Substitutions in a minibinder against a bacterial hemagglutinin

The target was a bacterial hemagglutinin, or possibly one domain of it.

Target sequence: MYQFFELEFGKSLKKKSAKTKIQYDGQSIYKVANKTDNPHLKKGDGYYLDALHGDHIEVINKRGNVKAVLNLDGTLNEKKTEEALKQGRKVKGWK

Starting binder sequence: NPEATAGLSPEEAEDLEDLVEFAVDAIDDGVRDEVQSFVQVGLENFSPDNFFGLLALRVAERRAARQ

Computed backbone of the complex, before any changes:
């Protein structure tokens, strides 16, 4: 997560994000607490860095369901998004 | 306190209201580290007068409602 926040997209997103105490696969989930200019990141959404390779973030809606997977530059990863949606990936306890 | 949103557009005021609501919820849940994180977002995106002014107002309203 630290290295992501040093990238251009990650720096901008960090200013809009609050770290929560909820984790997924040992990755802290950040809440989007203010408006972003990214259409996949709305106030109340959560996101976390992929634990395996750290090369994308997964975005969860207010109910904890993964709704999008973003590359580290903020662009949609269509293939990984489709995979996450098919799996019905969900983070328990997200609010 | 009408001064809490002084100088903000309607959109900015709505954004501040939503952020403050996140912070008040964290205060009510007793999650100190999350409160600190929301405060940091408030100071990154709004003036201290706007953020803390509205936060104080909403905390007081929540406490009054609970009695």
């Amino acid at each position: 997560m630290y290295q992501f926040f040093e990238l251009e997209f990650g720096k901008s997103l960090k200013k809009k994000s609050a770290k929560t105490k909820i984790q997924y696969d040992g990755q802290s989930i950040y809440k989007v607490a203010n408006k972003t200019d990214n259409p996949h990141l709305k106030k109340g959404d959560g996101y976390y860095l992929d634990a395996l390779h750290g090369d994308h973030i997964e975005v969860i809606n207010k109910r904890g369901n993964v709704k999008a997977v973003l590359n580290l530059d903020g662009t949609l990863n269509e293939k990984k998004t489709e995979e996450a949606l098919k799996q019905g990936r969900k983070v328990k306890g997200w609010k | 306190n009408p001064e809490a949103t002084a100088g903000l557009s309607p959109e900015e005021a709505e954004d501040l209201e939503d952020l403050v609501e996140f912070a008040v919820d964290a205060i009510d849940d007793g999650v100190r580290d999350e409160v600190q994180s929301f405060v940091q977002v408030g100071l990154e995106n709004f003036s201290p007068d706007n953020f803390f002014g509205l936060l104080a107002l909403r905390v007081a309203e929540r406490r009054a409602a609970r009695q």

All structures and changes in binding described here were predicted by computation, and none was measured.

The first trial made the substitution E44V in the binder's second helix, where the glutamate only grazed target K15. Following E44V, the binder was predicted to hold the target more tightly. The valine packed against K15, although binder N45 lost its hydrogen bond to target N34. A lysine has a hydrocarbon stem beneath its charged tip, and a small nonpolar side chain probably suited that stem. The variant became the parent, the best design so far and the basis for the next trial.

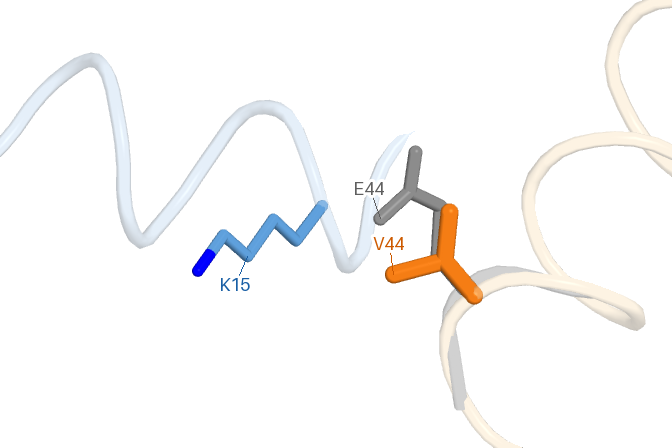
E44V is shown beside target K15, with the old side chain in gray, the new one in orange and target residues in blue. Here and below, any dashes link polar atoms that lie close in one sampled model; the discussion ignores those that don't recur across predictions.

Trial 2 made F22D in the first helix, where the phenylalanine lay against target K31, A33 and G44. The predicted association was strongly disfavored relative to the parent. The aspartate formed a salt bridge with K31, but the ring's packing was gone, and binder L19 and V41 both lost touch with target A33. Alanine and glycine leave room for a broad side chain to lie close, and an exposed charge pair apparently could not replace that fit.

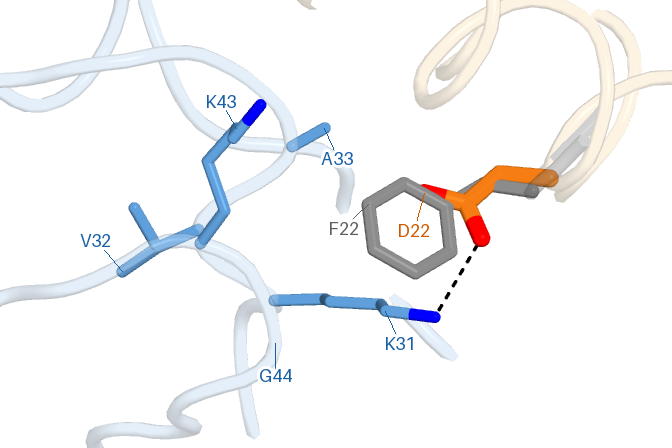
F22D is shown with target K31, V32, A33, K43 and G44.

Trial 3 combined E11F, D18W and V31I. Binder E11 and D18 had formed salt bridges with target K35 and K43, respectively, and the loop residue V31 had rested on target K21. Predicted recognition of the target deteriorated sharply, and the variant could not be placed on it reliably. Replacing the acids that faced these lysines was a plausible cause, though no single substitution could be blamed.

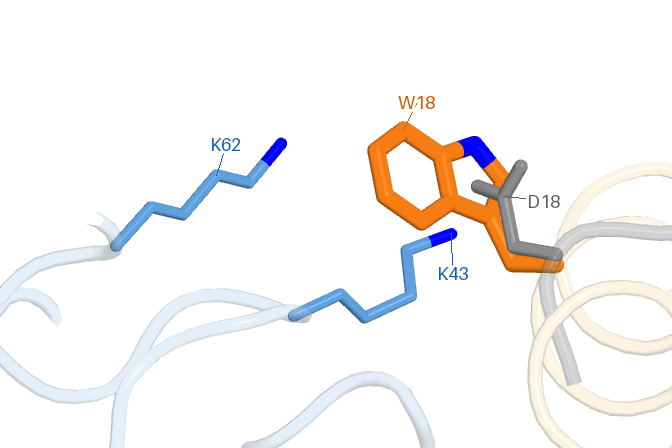
D18W is shown with target K43 and K62.

Trial 4 made D18S alone, changing the first-helix aspartate that both lay against target K43 and paired with its charge. Modelled binding was much weaker than in the parent. The serine still touched K43 and formed a hydrogen bond to it, but the salt bridge was lost, as were the hydrogen bond from binder N45 to target K16 and the contact of binder F46 with target N34. The result suggested that this position needed a negative charge, and that polarity alone was insufficient.

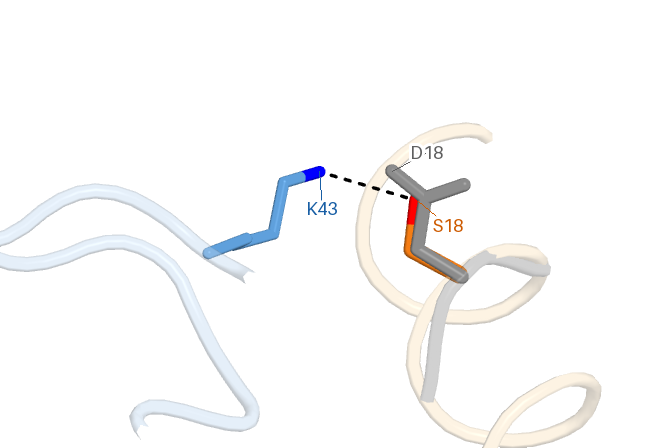
D18S is shown with target K43.

Trial 5 made F22Q, again replacing the ring that covered target K31, A33 and G44. Set against the parent, the variant was predicted to be far inferior, and its position on the target was uncertain. Glutamine is neutral and longer than aspartate, so the poor showing of both pointed to the loss of the nonpolar ring as the shared cause.

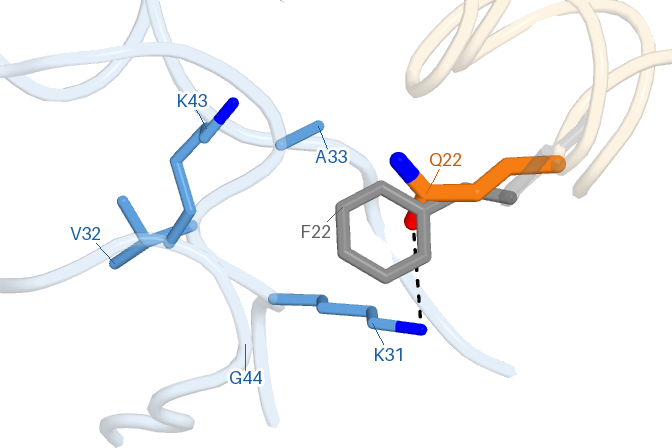
F22Q is shown with target K31, V32, A33, K43 and G44.

Trial 6 made L19Y in the first helix, where the leucine sat against target A33. This variant was expected to bind much worse. No dependable model of the complex emerged, but the larger, more rigid tyrosine may have been unable to fit where leucine met the alanine's methyl group.

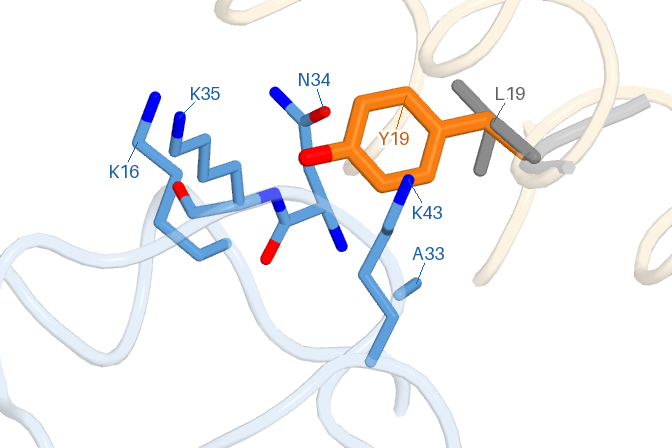
L19Y is overlaid on the parent's pose, with target K16, A33, N34, K35 and K43.

Trial 7 combined E11A, E34F and F46L. Binder E11 had paired with target K35, E34 in the second helix had touched target T20 and hydrogen-bonded to the backbone of K21, and F46 had leaned on target N34. Following these substitutions, the binder was predicted to bind far less tightly, with no well-defined placement. The variant gave up polar interactions and an aromatic ring together, so their separate costs remained unknown.

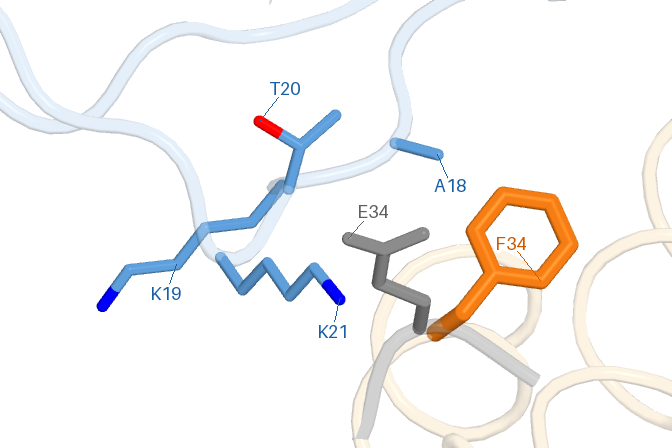
E34F is overlaid on the parent's pose, with target A18, K19, T20 and K21.

Trial 8 made F46Y in the loop after the second helix, where the phenylalanine contacted target N34. The computed association was favored over that of the parent. Tyrosine kept the packing and added a hydrogen bond to N34. Elsewhere, binder D15 came against target K35, while binder N45 drew away from N34. The likely advantage was that tyrosine preserved the ring while offering a hydroxyl group to the asparagine's polar amide. F46Y joined E44V in the new parent.

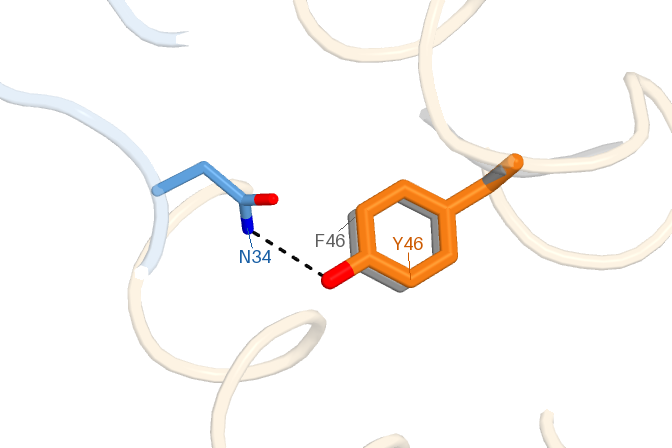
F46Y is shown with target N34.

Trial 9 made A56R in the third helix, at a position with no lasting contact with the target. Predicted recognition deteriorated greatly, and the binder had no reliable placement. The contacts did not explain this. A bulky, charged side chain might have disturbed the binder's own fold.

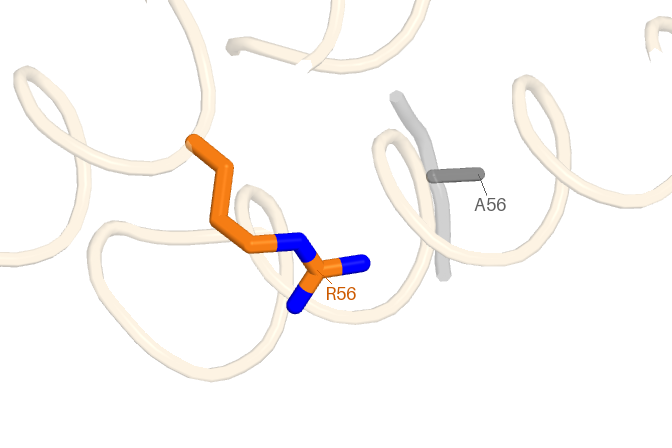
A56R is overlaid on the parent's pose, with no target residue near enough to be drawn.

Trial 10 made N45E at the end of the second helix. The asparagine had hydrogen-bonded to the backbone of target K15 and to target K16, against which it also packed. Predicted binding was much weaker than in the parent, and the arrangement of the complex was uncertain. An acid might seem well suited to neighboring lysines, but glutamate is longer than asparagine and its side chain cannot donate a hydrogen bond to a backbone carbonyl. The site probably depended on the amide's particular geometry.

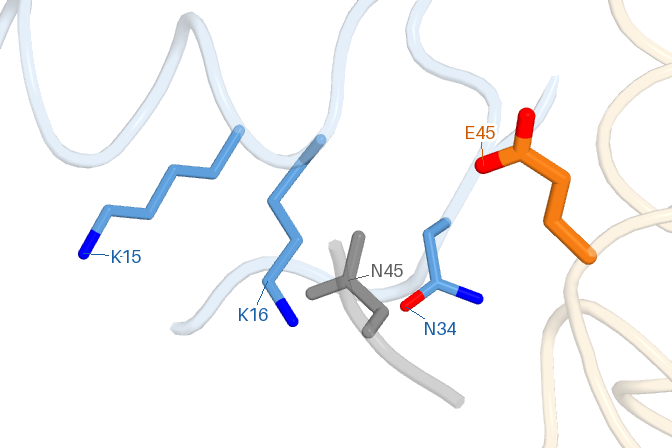
N45E is overlaid on the parent's pose, with target K15, K16 and N34.

Trial 11 combined V31N, Q36E and F38L. Binder V31 by now only brushed target K21, Q36 in the second helix had no persistent target contact, and F38 in the same helix lay against target A18, K31 and A33. Compared with the parent, the variant was predicted to be superior. Binder N31 remained marginal, E36 stayed clear of the target, and L38 touched only A18. Binder E34 exchanged its contacts with target T20 and K21 for a salt bridge with target K31, and binder V41 lost contact with A18.

The smaller leucine may have let E34 reach K31, and the extra negative charge may have suited the lysine-rich target, but neither effect was isolated. All three substitutions were carried into the new parent.

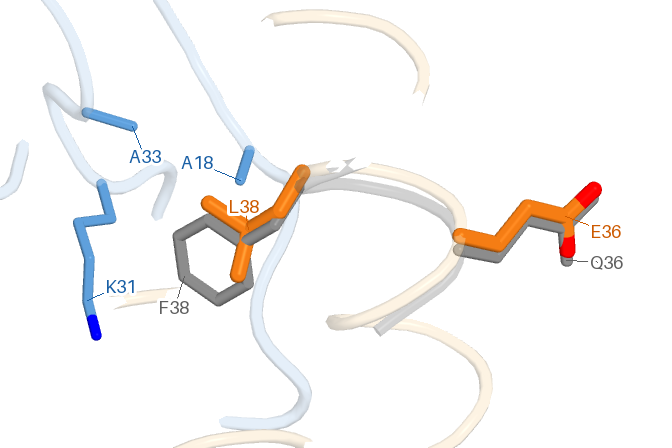
F38L and Q36E are shown with target A18, K31 and A33.

Trial 12 made D15E in the first helix, where the aspartate lay against target K35 and formed a salt bridge with target K43. This variant was expected to bind worse. The glutamate kept both interactions, added packing against K43 and hydrogen-bonded to the backbone of K35. These richer contacts did not account for the decline, although the longer side chain may have paid more to be held in place. D15 was retained.

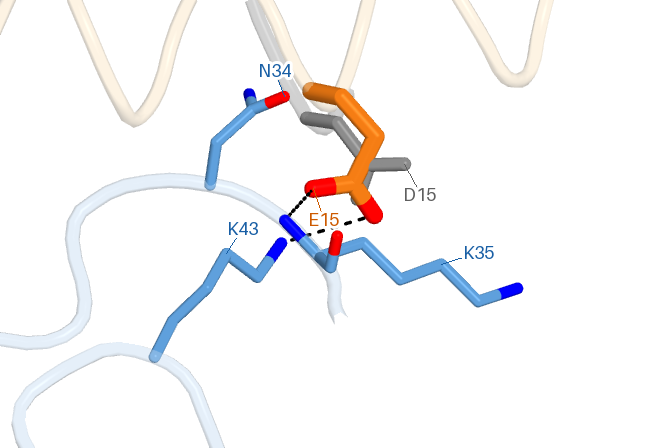
D15E is shown with target N34, K35 and K43.

Trial 13 combined D18R, F22Y and S37F. Binder D18 had paired with target K43, and F22 had covered target K31, A33, K43 and G44. S37, in the second helix, had touched target A18 and hydrogen-bonded to the backbone of K19. Following these substitutions, the binder was predicted to bind far less tightly and could not be positioned with confidence. Arginine would have put a positive charge beside K43, and phenylalanine lacked the serine's hydroxyl. Either could have been costly, so the trial did not establish whether tyrosine alone was tolerated at position 22.

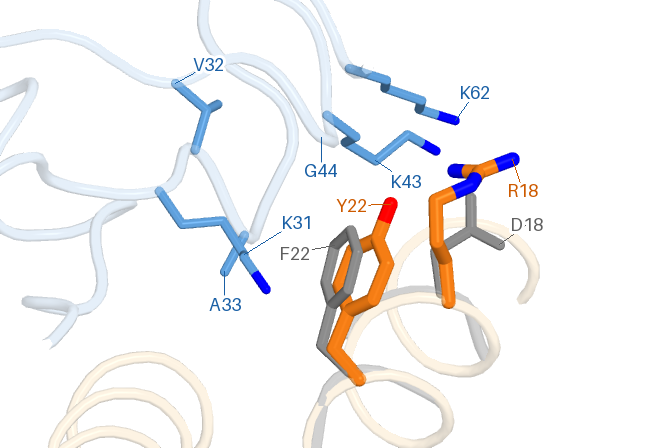
F22Y and D18R are overlaid on the parent's pose, with target K31, V32, A33, K43, G44 and K62.

Trial 14 made N45W, replacing the asparagine that hydrogen-bonded to target K16 and the backbone of K15. The modelled association was strongly disfavored relative to the parent. Tryptophan kept the backbone bond and packed against both lysines, but the hydrogen bond to K16 disappeared. Binder V44 also lost contact with K15, and binder Y46 lost both its packing and its hydrogen bond with target N34. The large ring seemed to displace its neighbors, which, together with N45E, argued for a compact amide here.

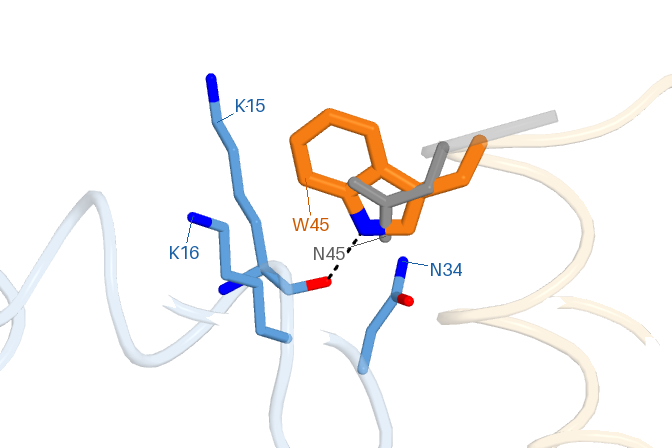
N45W is shown with target K15, K16 and N34.

Trial 15 made D15I, at the aspartate that touched target K35 and paired with target K43. Predicted recognition deteriorated markedly, leaving no trustworthy model of the complex. Isoleucine could not form the salt bridge. Since glutamate had cost less, the charge probably mattered most, with the shorter acid preferred.

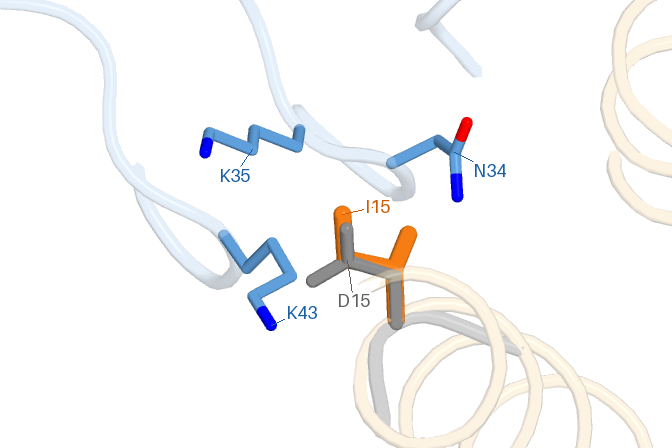
D15I is overlaid on the parent's pose, with target N34, K35 and K43.

Trial 16 made L19Q, changing the leucine that rested on target A33. Computed binding was much weaker than in the parent, and the binder's placement was unresolved. Glutamine is close to leucine in size, but its amide would find no polar partner in a methyl group. Taken with L19Y, this suggested a need for a nonpolar side chain of moderate size.

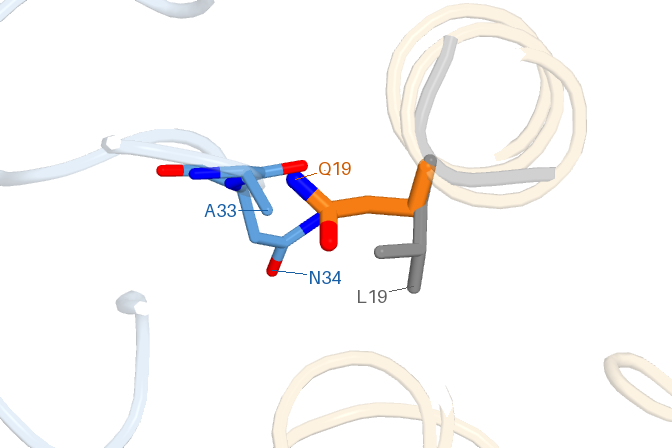
L19Q is overlaid on the parent's pose, with target A33 and N34.

Trial 17 combined N1S, N31R and L38F. Binder N1 had no stable target contact, N31 skimmed target K21, and L38 lay against target A18. Set against the parent, the variant was practically indistinguishable in predicted binding. S1 stayed away from the target, while R31 brought its positive charge near that of target K95. The restored F38 again reached target A18, K31 and A33. Binder D33 gained contact with target K21, and E34 returned to target T20, but E34 lost its salt bridge with K31 and S37 lost its hydrogen bond to the backbone of target K19. Gains and losses may have balanced, and the parent was kept.

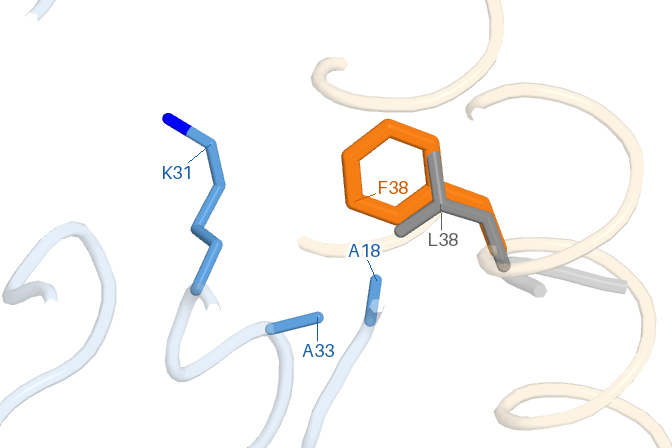
L38F is shown with target A18, K31 and A33.

The best design overall came from trial 11 and carried V31N, Q36E, F38L, E44V and F46Y. It was predicted to bind far better than the starting design, with a confidently modelled interface.

Final binder sequence: NPEATAGLSPEEAEDLEDLVEFAVDAIDDGNRDEVESLVQVGLVNYSPDNFFGLLALRVAERRAARQ

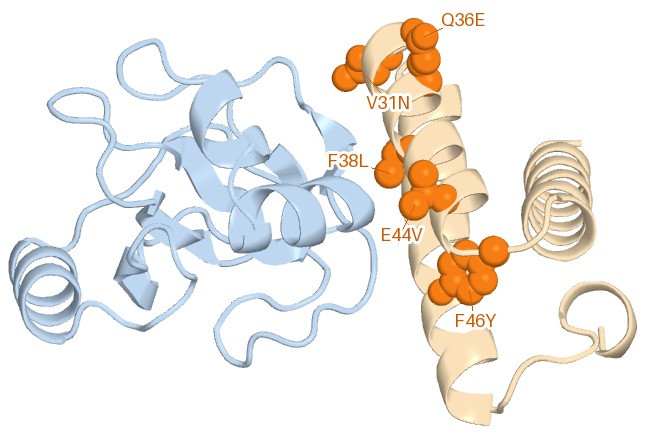
The whole final complex is shown with the target in pale blue, the binder in pale orange and the side chains that differ from the start as orange spheres.

For this lysine-rich target, the predictions favored well-placed acids around a nonpolar patch. In the binder's first helix, they favored aspartates at positions 15 and 18 facing target K43, leucine at 19 against target A33, and phenylalanine at 22 across target K31, A33, K43 and G44. Binder E11 and E34 paired with target K35 and K31, respectively, and binder S37 bonded to the backbone of target K19, though none of these was changed alone.

Along the second helix and the following loop, the favored design placed nonpolar L38 and V41 against the target's K16 to A18 stretch, with phenylalanine at 38 also accommodated in one combination. The predictions preferred valine at 44 against target K15, asparagine at 45 for hydrogen bonds to target K15 and K16, and tyrosine at 46 against target N34. They disfavored removing the charge at 15 or 18, lengthening the acid at 15, putting polar residues at 19 or 22, enlarging 19 or 45, and introducing arginine at 56. An added salt bridge or extra packing did not by itself ensure better predicted binding, especially when neighboring contacts were lost.